# A nanobody against a Shewanella DUF3630 protein

The target was a DUF3630 domain-containing protein from Shewanella.

Target sequence: MKLLSAKLDPAALSIVIQAEVDFEQFEQFAEPLAAALDCDIRERQWGADRHQWLLNFEGSPLWLHYEFYGDICWISTDSANELDVLAFLLTLLAPHIQTA

Starting nanobody, numbered sequentially along its chain: QWQLVESGGGLVQAGGSLRLSCTASGFTISSFDLGWYRQTAGNEREWVALIFTGGRTYYADSVKGRFTISRDNAKNTVYLQMNSLKPEDTAVYYCTAHDVRRTEPGEQYWGQGTPVTVSS

This is the structural model for those sequences.
Amino acid sequence: MKLLSAKLDPAALSIVIQAEVDFEQFEQFAEPLAAALDCDIRERQWGADRHQWLLNFEGSPLWLHYEFYGDICWISTDSANELDVLAFLLTLLAPHIQTA
Amino acid sequence: QWQLVESGGGLVQAGGSLRLSCTASGFTISSFDLGWYRQTAGNEREWVALIFTGGRTYYADSVKGRFTISRDNAKNTVYLQMNSLKPEDTAVYYCTAHDVRRTEPGEQYWGQGTPVTVSS
Repeated sequence: MKLLSAKLDPAALSIVIQAEVDFEQFEQFAEPLAAALDCDIRERQWGADRHQWLLNFEGSPLWLHYEFYGDICWISTDSANELDVLAFLLTLLAPHIQTA
Repeated sequence: QWQLVESGGGLVQAGGSLRLSCTASGFTISSFDLGWYRQTAGNEREWVALIFTGGRTYYADSVKGRFTISRDNAKNTVYLQMNSLKPEDTAVYYCTAHDVRRTEPGEQYWGQGTPVTVSS
């Protein structure tokens, strides 16, 4: 997969991602993304207008979100204790960012 | 100008131990997350161990229980203690530093690497 951008938002405990995402075939985006983050996929939840996948980085749970109508993708943690995990994962995404 | 310099690599028999050191100059490591990566010939670098500013550590599955990362902020140094070494651990080992305040996908600081060879 290729990403248009990724940025850490510490106040939201999230990495905000811009990418072309196929909602109906979300796994084509999300599976390579989880592999690039060295994460296991633990759960795959979805509905009419969103995906929510539970990922695991070495014992730290992370949620991958996509909302169709807003065309918004992000990876979040439940706790500020995991903010350093997000910062590290952002460095793993750097090779996947499409350059201008 | 900043630098990361690794040392402590070399040739060791399987089952043996090595301790790698990486000393920073031109910046202080206290506000940096630190890590060790390794690279075998023909492959991409892979992360091995991480230590965050608060002291929390993570290890790749292939090294859990055998490797220990530690930091000494007063000496501006990060260490990797490698025990029960296997031939599969043969690689060039790199230390890295990432500024925790960056919110963009940014460059990590990288050392030049120290080779480790584990003979059977």

However plausible they look, the structures and binding effects described here are computed predictions, not measurements.

## CDR2 and the surface around target E82 and F88

The first step, R56N in the binder's CDR2, was predicted to destabilize the complex severely. The arginine had formed a salt bridge with target E82 and a hydrogen bond to the backbone of target N81. The asparagine variant could not be placed reliably on the target, probably because a short, neutral amide supplied neither the charge nor the reach. The starting sequence remained the working design.

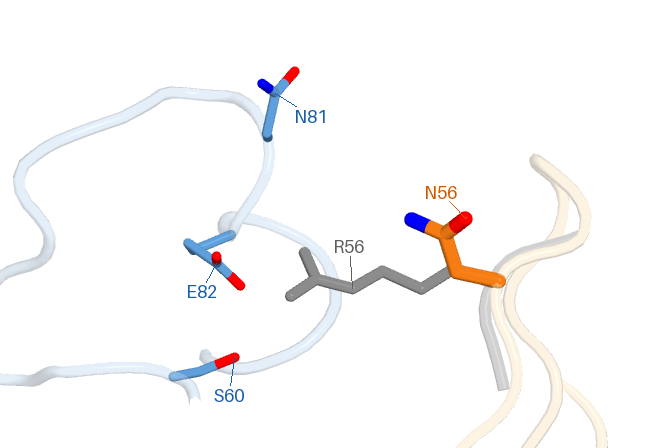
R56N laid onto the earlier pose near target S60, N81 and E82, with the old side chain in gray, the new one in orange and target residues in blue. The close-ups each come from a single predicted structure, whose polar contacts are dashed; the discussion ignores those that don't recur across predictions.

R56K, at the same position, was predicted to be harmless. Lysine gave up the hydrogen bond to target N81 but preserved the salt bridge with E82. Set beside the asparagine result, this suggested that a positive charge on a long side chain mattered more than the backbone bond. With nothing gained, arginine stayed.

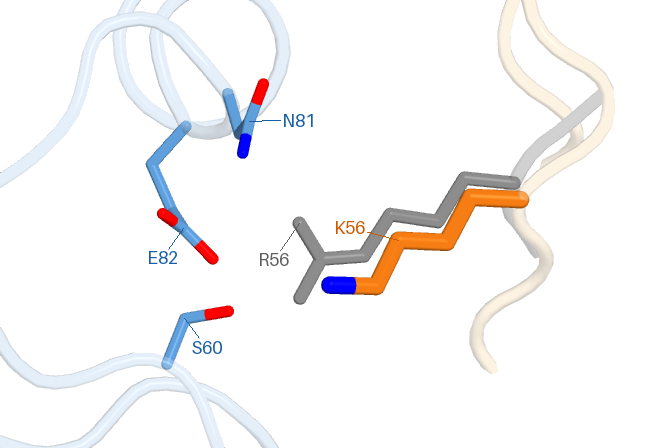
R56K beside target S60, N81 and E82.

Changing Y58 in CDR2 to asparagine (Y58N) gave a poorer predicted binder. The tyrosine had lain against target F57, E58 and V85 and formed a hydrogen bond with S60. No dependable arrangement emerged for the variant. Asparagine can also make hydrogen bonds, so the likelier loss was the ring's broad surface and reach.

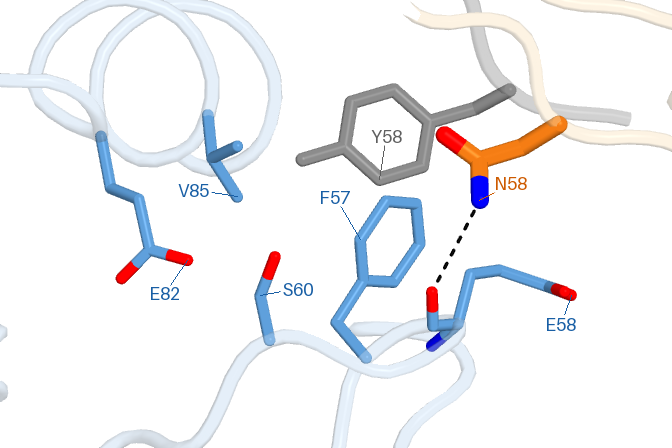
Y58N with target F57, E58, S60, E82 and V85.

With F52L, also in CDR2, the modelled interface deteriorated. The phenylalanine had covered D84, V85 and F88 on a target helix, and without it the binder's position became uncertain. Leucine is hydrophobic too, which implied that this patch called for the size and flat shape of the ring.

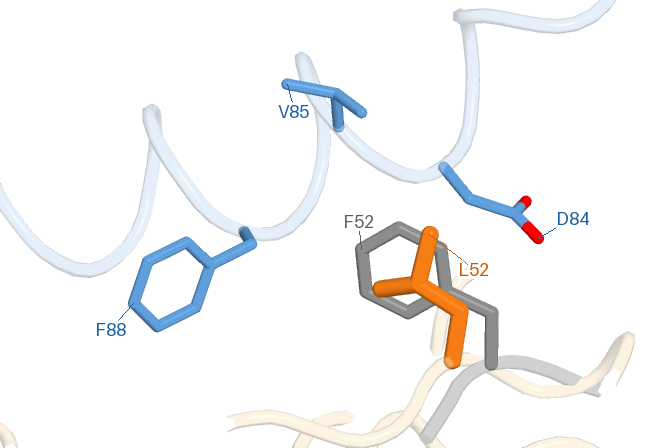
F52L facing target D84, V85 and F88.

The CDR2 change L50D was predicted to be very harmful. Leucine had nestled against target F57 and F88, whereas the aspartate variant found no convincing fit. A carboxylate between these aromatic rings would presumably have to shed its water without gaining a charged partner. The working design was still the starting sequence.

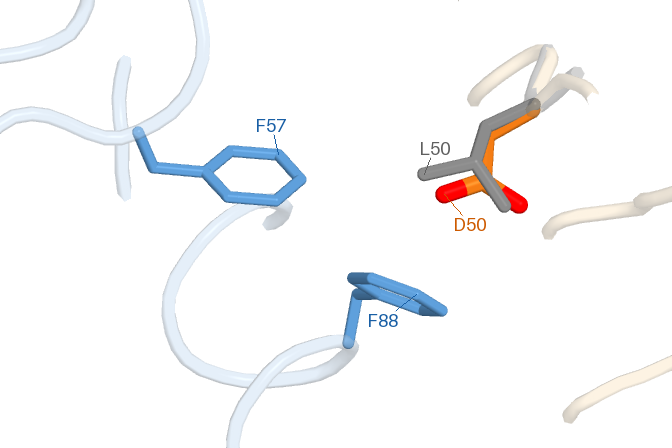
L50D superposed on the earlier pose, with target F57 and F88.

## Contacts across the three CDRs

E104Y, in CDR3, produced a far poorer predicted binder. The glutamate had rested along K7 on a target strand and paired with its positive charge. Although the variant's contacts could not be established, loss of that salt bridge was a reasonable explanation, perhaps compounded by the bulk of tyrosine.

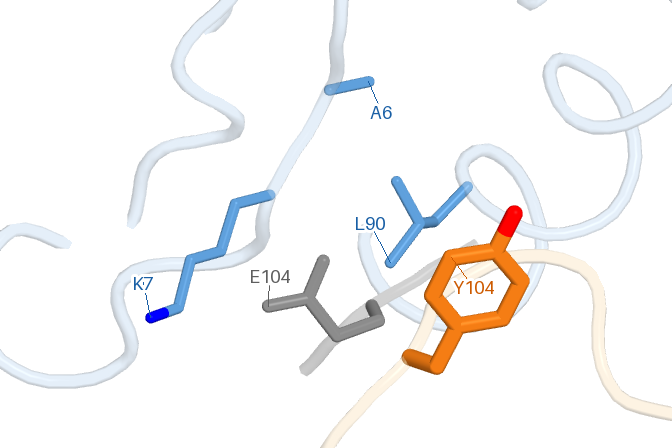
E104Y laid onto the earlier pose, near target A6, K7 and L90.

The next step combined F52M and R56L in CDR2, and the modelled interface deteriorated sharply. It removed both the ring that had covered target D84, V85 and F88 and the charge that had engaged target E82, leaving no trustworthy model of the complex. Earlier steps had shown each position to be sensitive, so either change could have been responsible.

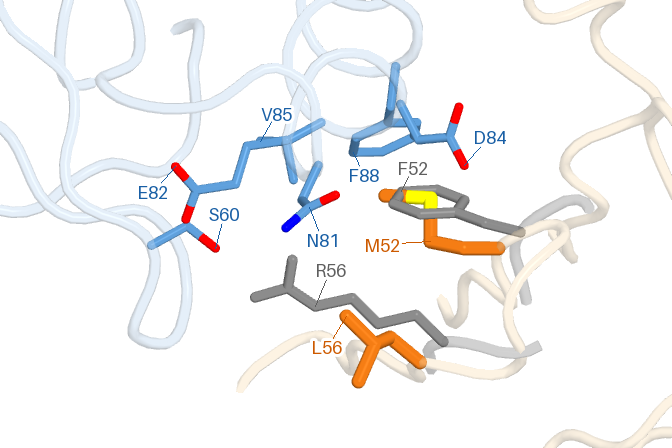
F52M and R56L among target S60, N81, E82, D84, V85 and F88.

Together, the CDR2 changes F52W and Y59H were predicted to destabilize the complex greatly. Binder F52 had sat against the target helix, while Y59 had only grazed target E58. The variant had no well-defined placement. An indole too large for the phenylalanine's site was a plausible cause, but the histidine's share could not be separated out.

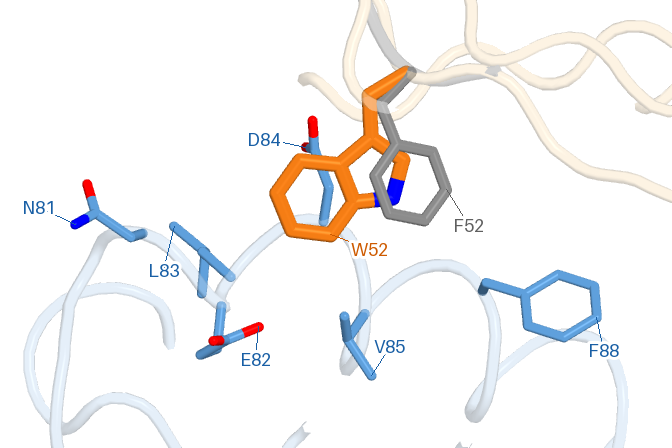
F52W superposed on the earlier pose, with target residues including E82, D84, V85 and F88.

In CDR1, D33Y was predicted to be highly harmful. The aspartate had been uncomfortably near target D84, another negative charge, yet replacing it left the binder without a clear position. The large tyrosine ring may have introduced crowding that outweighed any relief from repulsion.

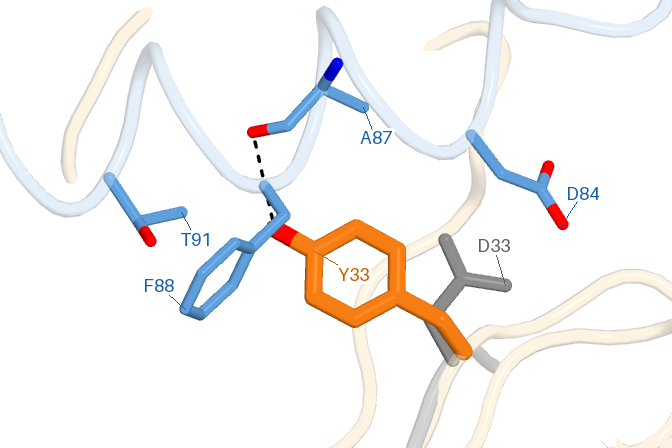
D33Y near target D84, A87, F88 and T91.

P105L in CDR3 made the nanobody a much poorer predicted binder. Proline had occupied a hydrophobic patch formed by target A6, L90, A94 and I97, and the leucine variant could not be positioned with any certainty. Since both residues are nonpolar, proline's compact shape or its restraint on the loop backbone probably made the difference.

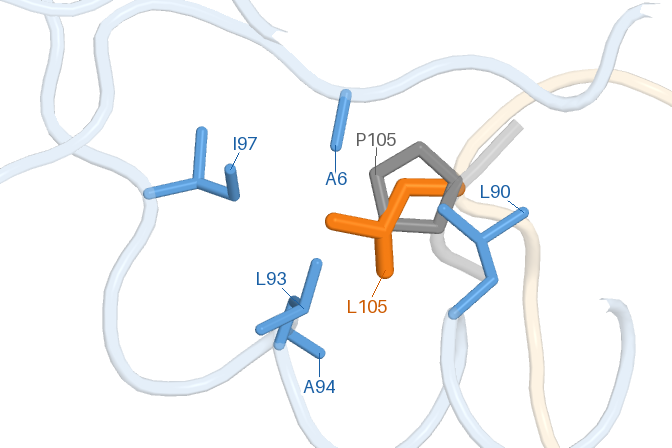
P105L with target A6, L90, L93, A94 and I97.

Y59R in CDR2 left the modelled interface about as good as before. Like the tyrosine, the arginine only brushed target E58, and the opposite charges formed no salt bridge. The position seemed too peripheral to benefit from the added charge. None of the changes so far had entered the working design.

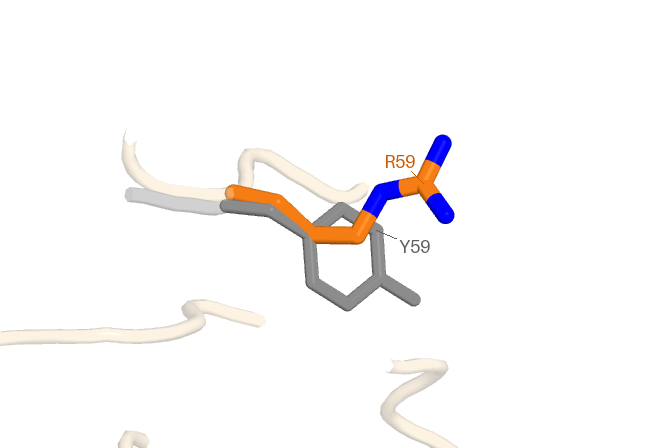
Y59R, with no target residue near enough to be drawn.

## The patch at target D84 and the interface rim

D33I in CDR1 was predicted to stabilize the complex, and it was carried forward. In place of a negative charge beside target D84, isoleucine made close contact with both D84 and F88. Elsewhere, binder H98 gained a hydrogen bond to the backbone of target A87, while binder Y58 lost contact with target V85. Because tyrosine had also removed the charge, the benefit probably depended on a nonpolar side chain of moderate size as well.

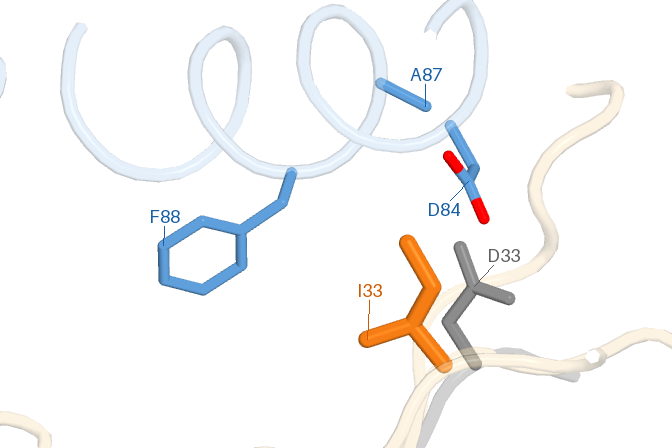
D33I facing target D84, A87 and F88.

On this new working design, L50S and F52I in CDR2 were together predicted to be very harmful and were discarded. Both original residues had leaned on target F88, with binder F52 also covering target D84 and V85. The variant yielded no reliable complex. A small polar serine and a branched isoleucine likely left this patch poorly covered, though their separate effects were unknown.

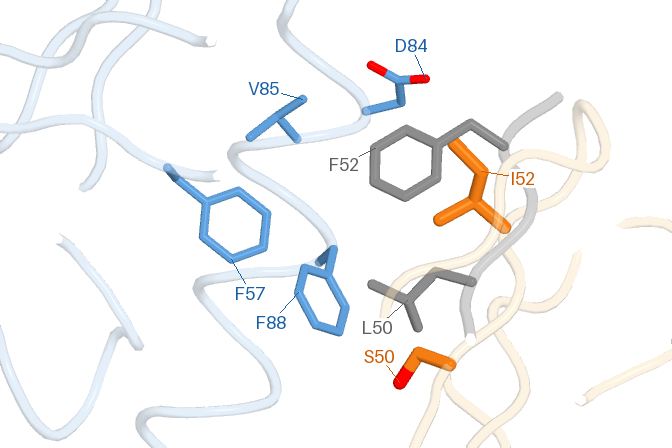
L50S and F52I with target F57, D84, V85 and F88.

The modelled interface improved with R102S in CDR3, which joined D33I in the working design. Arginine had made only glancing contact with target L8 and L90, and serine merely skimmed L8. These contacts did not explain the gain.

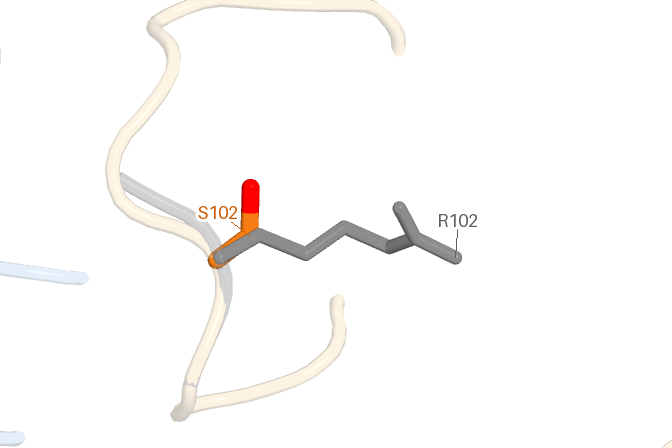
R102S, with no target residue close enough to appear.

F52L, now tried alongside binder I33 and S102, gave a far poorer predicted binder and was set aside. This time the variant's contacts could be read: leucine still met target D84 but no longer reached V85 or F88. The hydrogen bond from binder H98 to the backbone of target A87 also disappeared. This supported the idea that phenylalanine was needed to span neighboring turns of the helix.

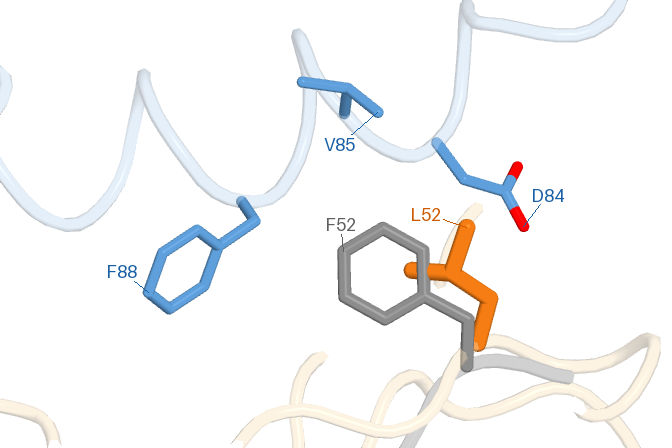
F52L against target D84, V85 and F88.

## The regions around target F57, T91 and L8

Pairing Y58F in CDR2 with H98L in CDR3 was predicted to be helpful, and both were kept. Binder Y58 had by now been resting only against target E58, whereas phenylalanine reached target F57 too. Leucine retained histidine's contacts with target A87 and T91 but lacked its backbone hydrogen bond. Binder E104 also gained close contact with target K7, while binder I33 lost target F88. Better nonpolar packing may have outweighed the lost bond, but neither change could be credited alone.

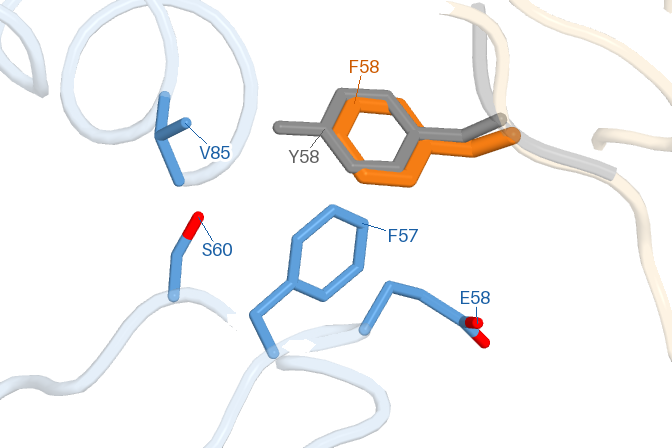
Y58F with target F57, E58, S60 and V85.

L50P in CDR2 and L98F in CDR3, made together, were predicted to be harmless. Proline maintained the contact with target F88, and phenylalanine those with target A87 and T91. Binder I33 picked up contacts with target A87 and F88, and the binder's framework Y37 formed a hydrogen bond to target T91. Both sites appeared to accept another nonpolar shape, although opposing effects could have cancelled. The added contacts brought no net gain, so the pair was not adopted.

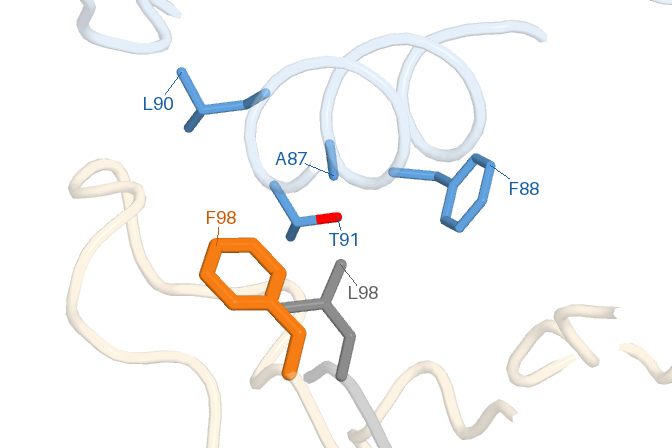
L98F beside target A87, F88, L90 and T91.

The CDR3 pair S102G and T103Y was predicted to destabilize the complex severely. Binder T103 had contacted target L8 and P10 and shared a main-chain hydrogen bond with L8, while S102 had lightly touched target L8 and A87. Neither replacement held a persistent contact. Binder E104 also lost its packing and salt bridge with target K7, and binder P105 lost target A94. Glycine's flexibility, tyrosine's bulk or both probably displaced this stretch of the loop, and the changes were dropped.

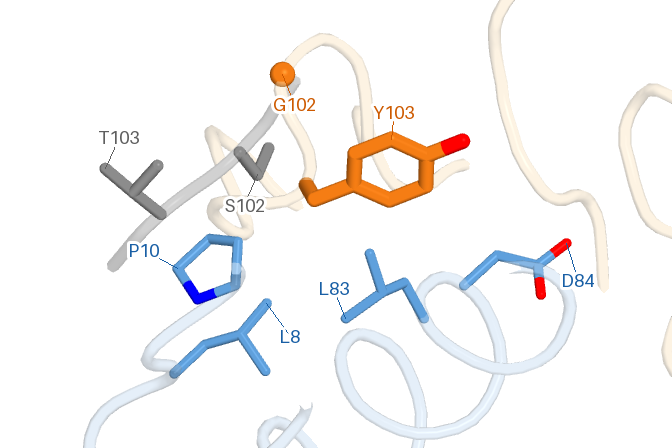
S102G and T103Y, with the old binder laid onto the new pose near target L8, P10, L83 and D84.

## The whole interface

The best design carried D33I, Y58F, H98L and R102S. It was a far better predicted binder than the starting nanobody, and its interface was modelled with confidence.

Final sequence: QWQLVESGGGLVQAGGSLRLSCTASGFTISSFILGWYRQTAGNEREWVALIFTGGRTFYADSVKGRFTISRDNAKNTVYLQMNSLKPEDTAVYYCTALDVRSTEPGEQYWGQGTPVTVSS

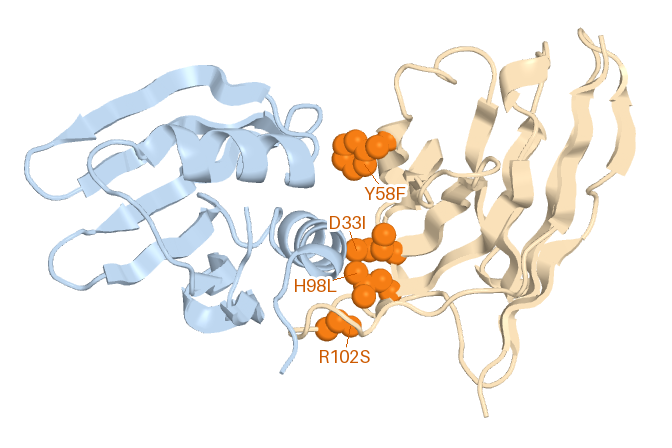
The final complex, with the target in pale blue, the binder in pale orange and side chains that differ from the start as orange spheres.

The predictions favored a well-fitted nonpolar surface over the target helix from D84 to T91 and the adjacent F57. On the binder, that meant phenylalanine at 52, a medium-sized hydrophobic residue such as isoleucine at 33, nonpolar residues at 50 and 98, and an aromatic ring at 58, where the hydroxyl appeared dispensable. Framework W47, which was never varied, contacted target F57 and F88 and hydrogen-bonded to D38.

Around that core, the models favored complementary charges: arginine or lysine at binder 56 for target E82, and glutamate at binder 104 for target K7. In CDR3 they preferred serine to arginine at 102, with T103 holding its main chain against target L8 and P105 seated against target L90, A94 and I97.

They argued against an acid at binder 33 or 50, a neutral residue at 56, tyrosine at 33 or 104, and glycine at 102 combined with tyrosine at 103. Leucine at 52 or 105 also fared poorly, suggesting that this target needed the right side-chain shape as well as hydrophobicity.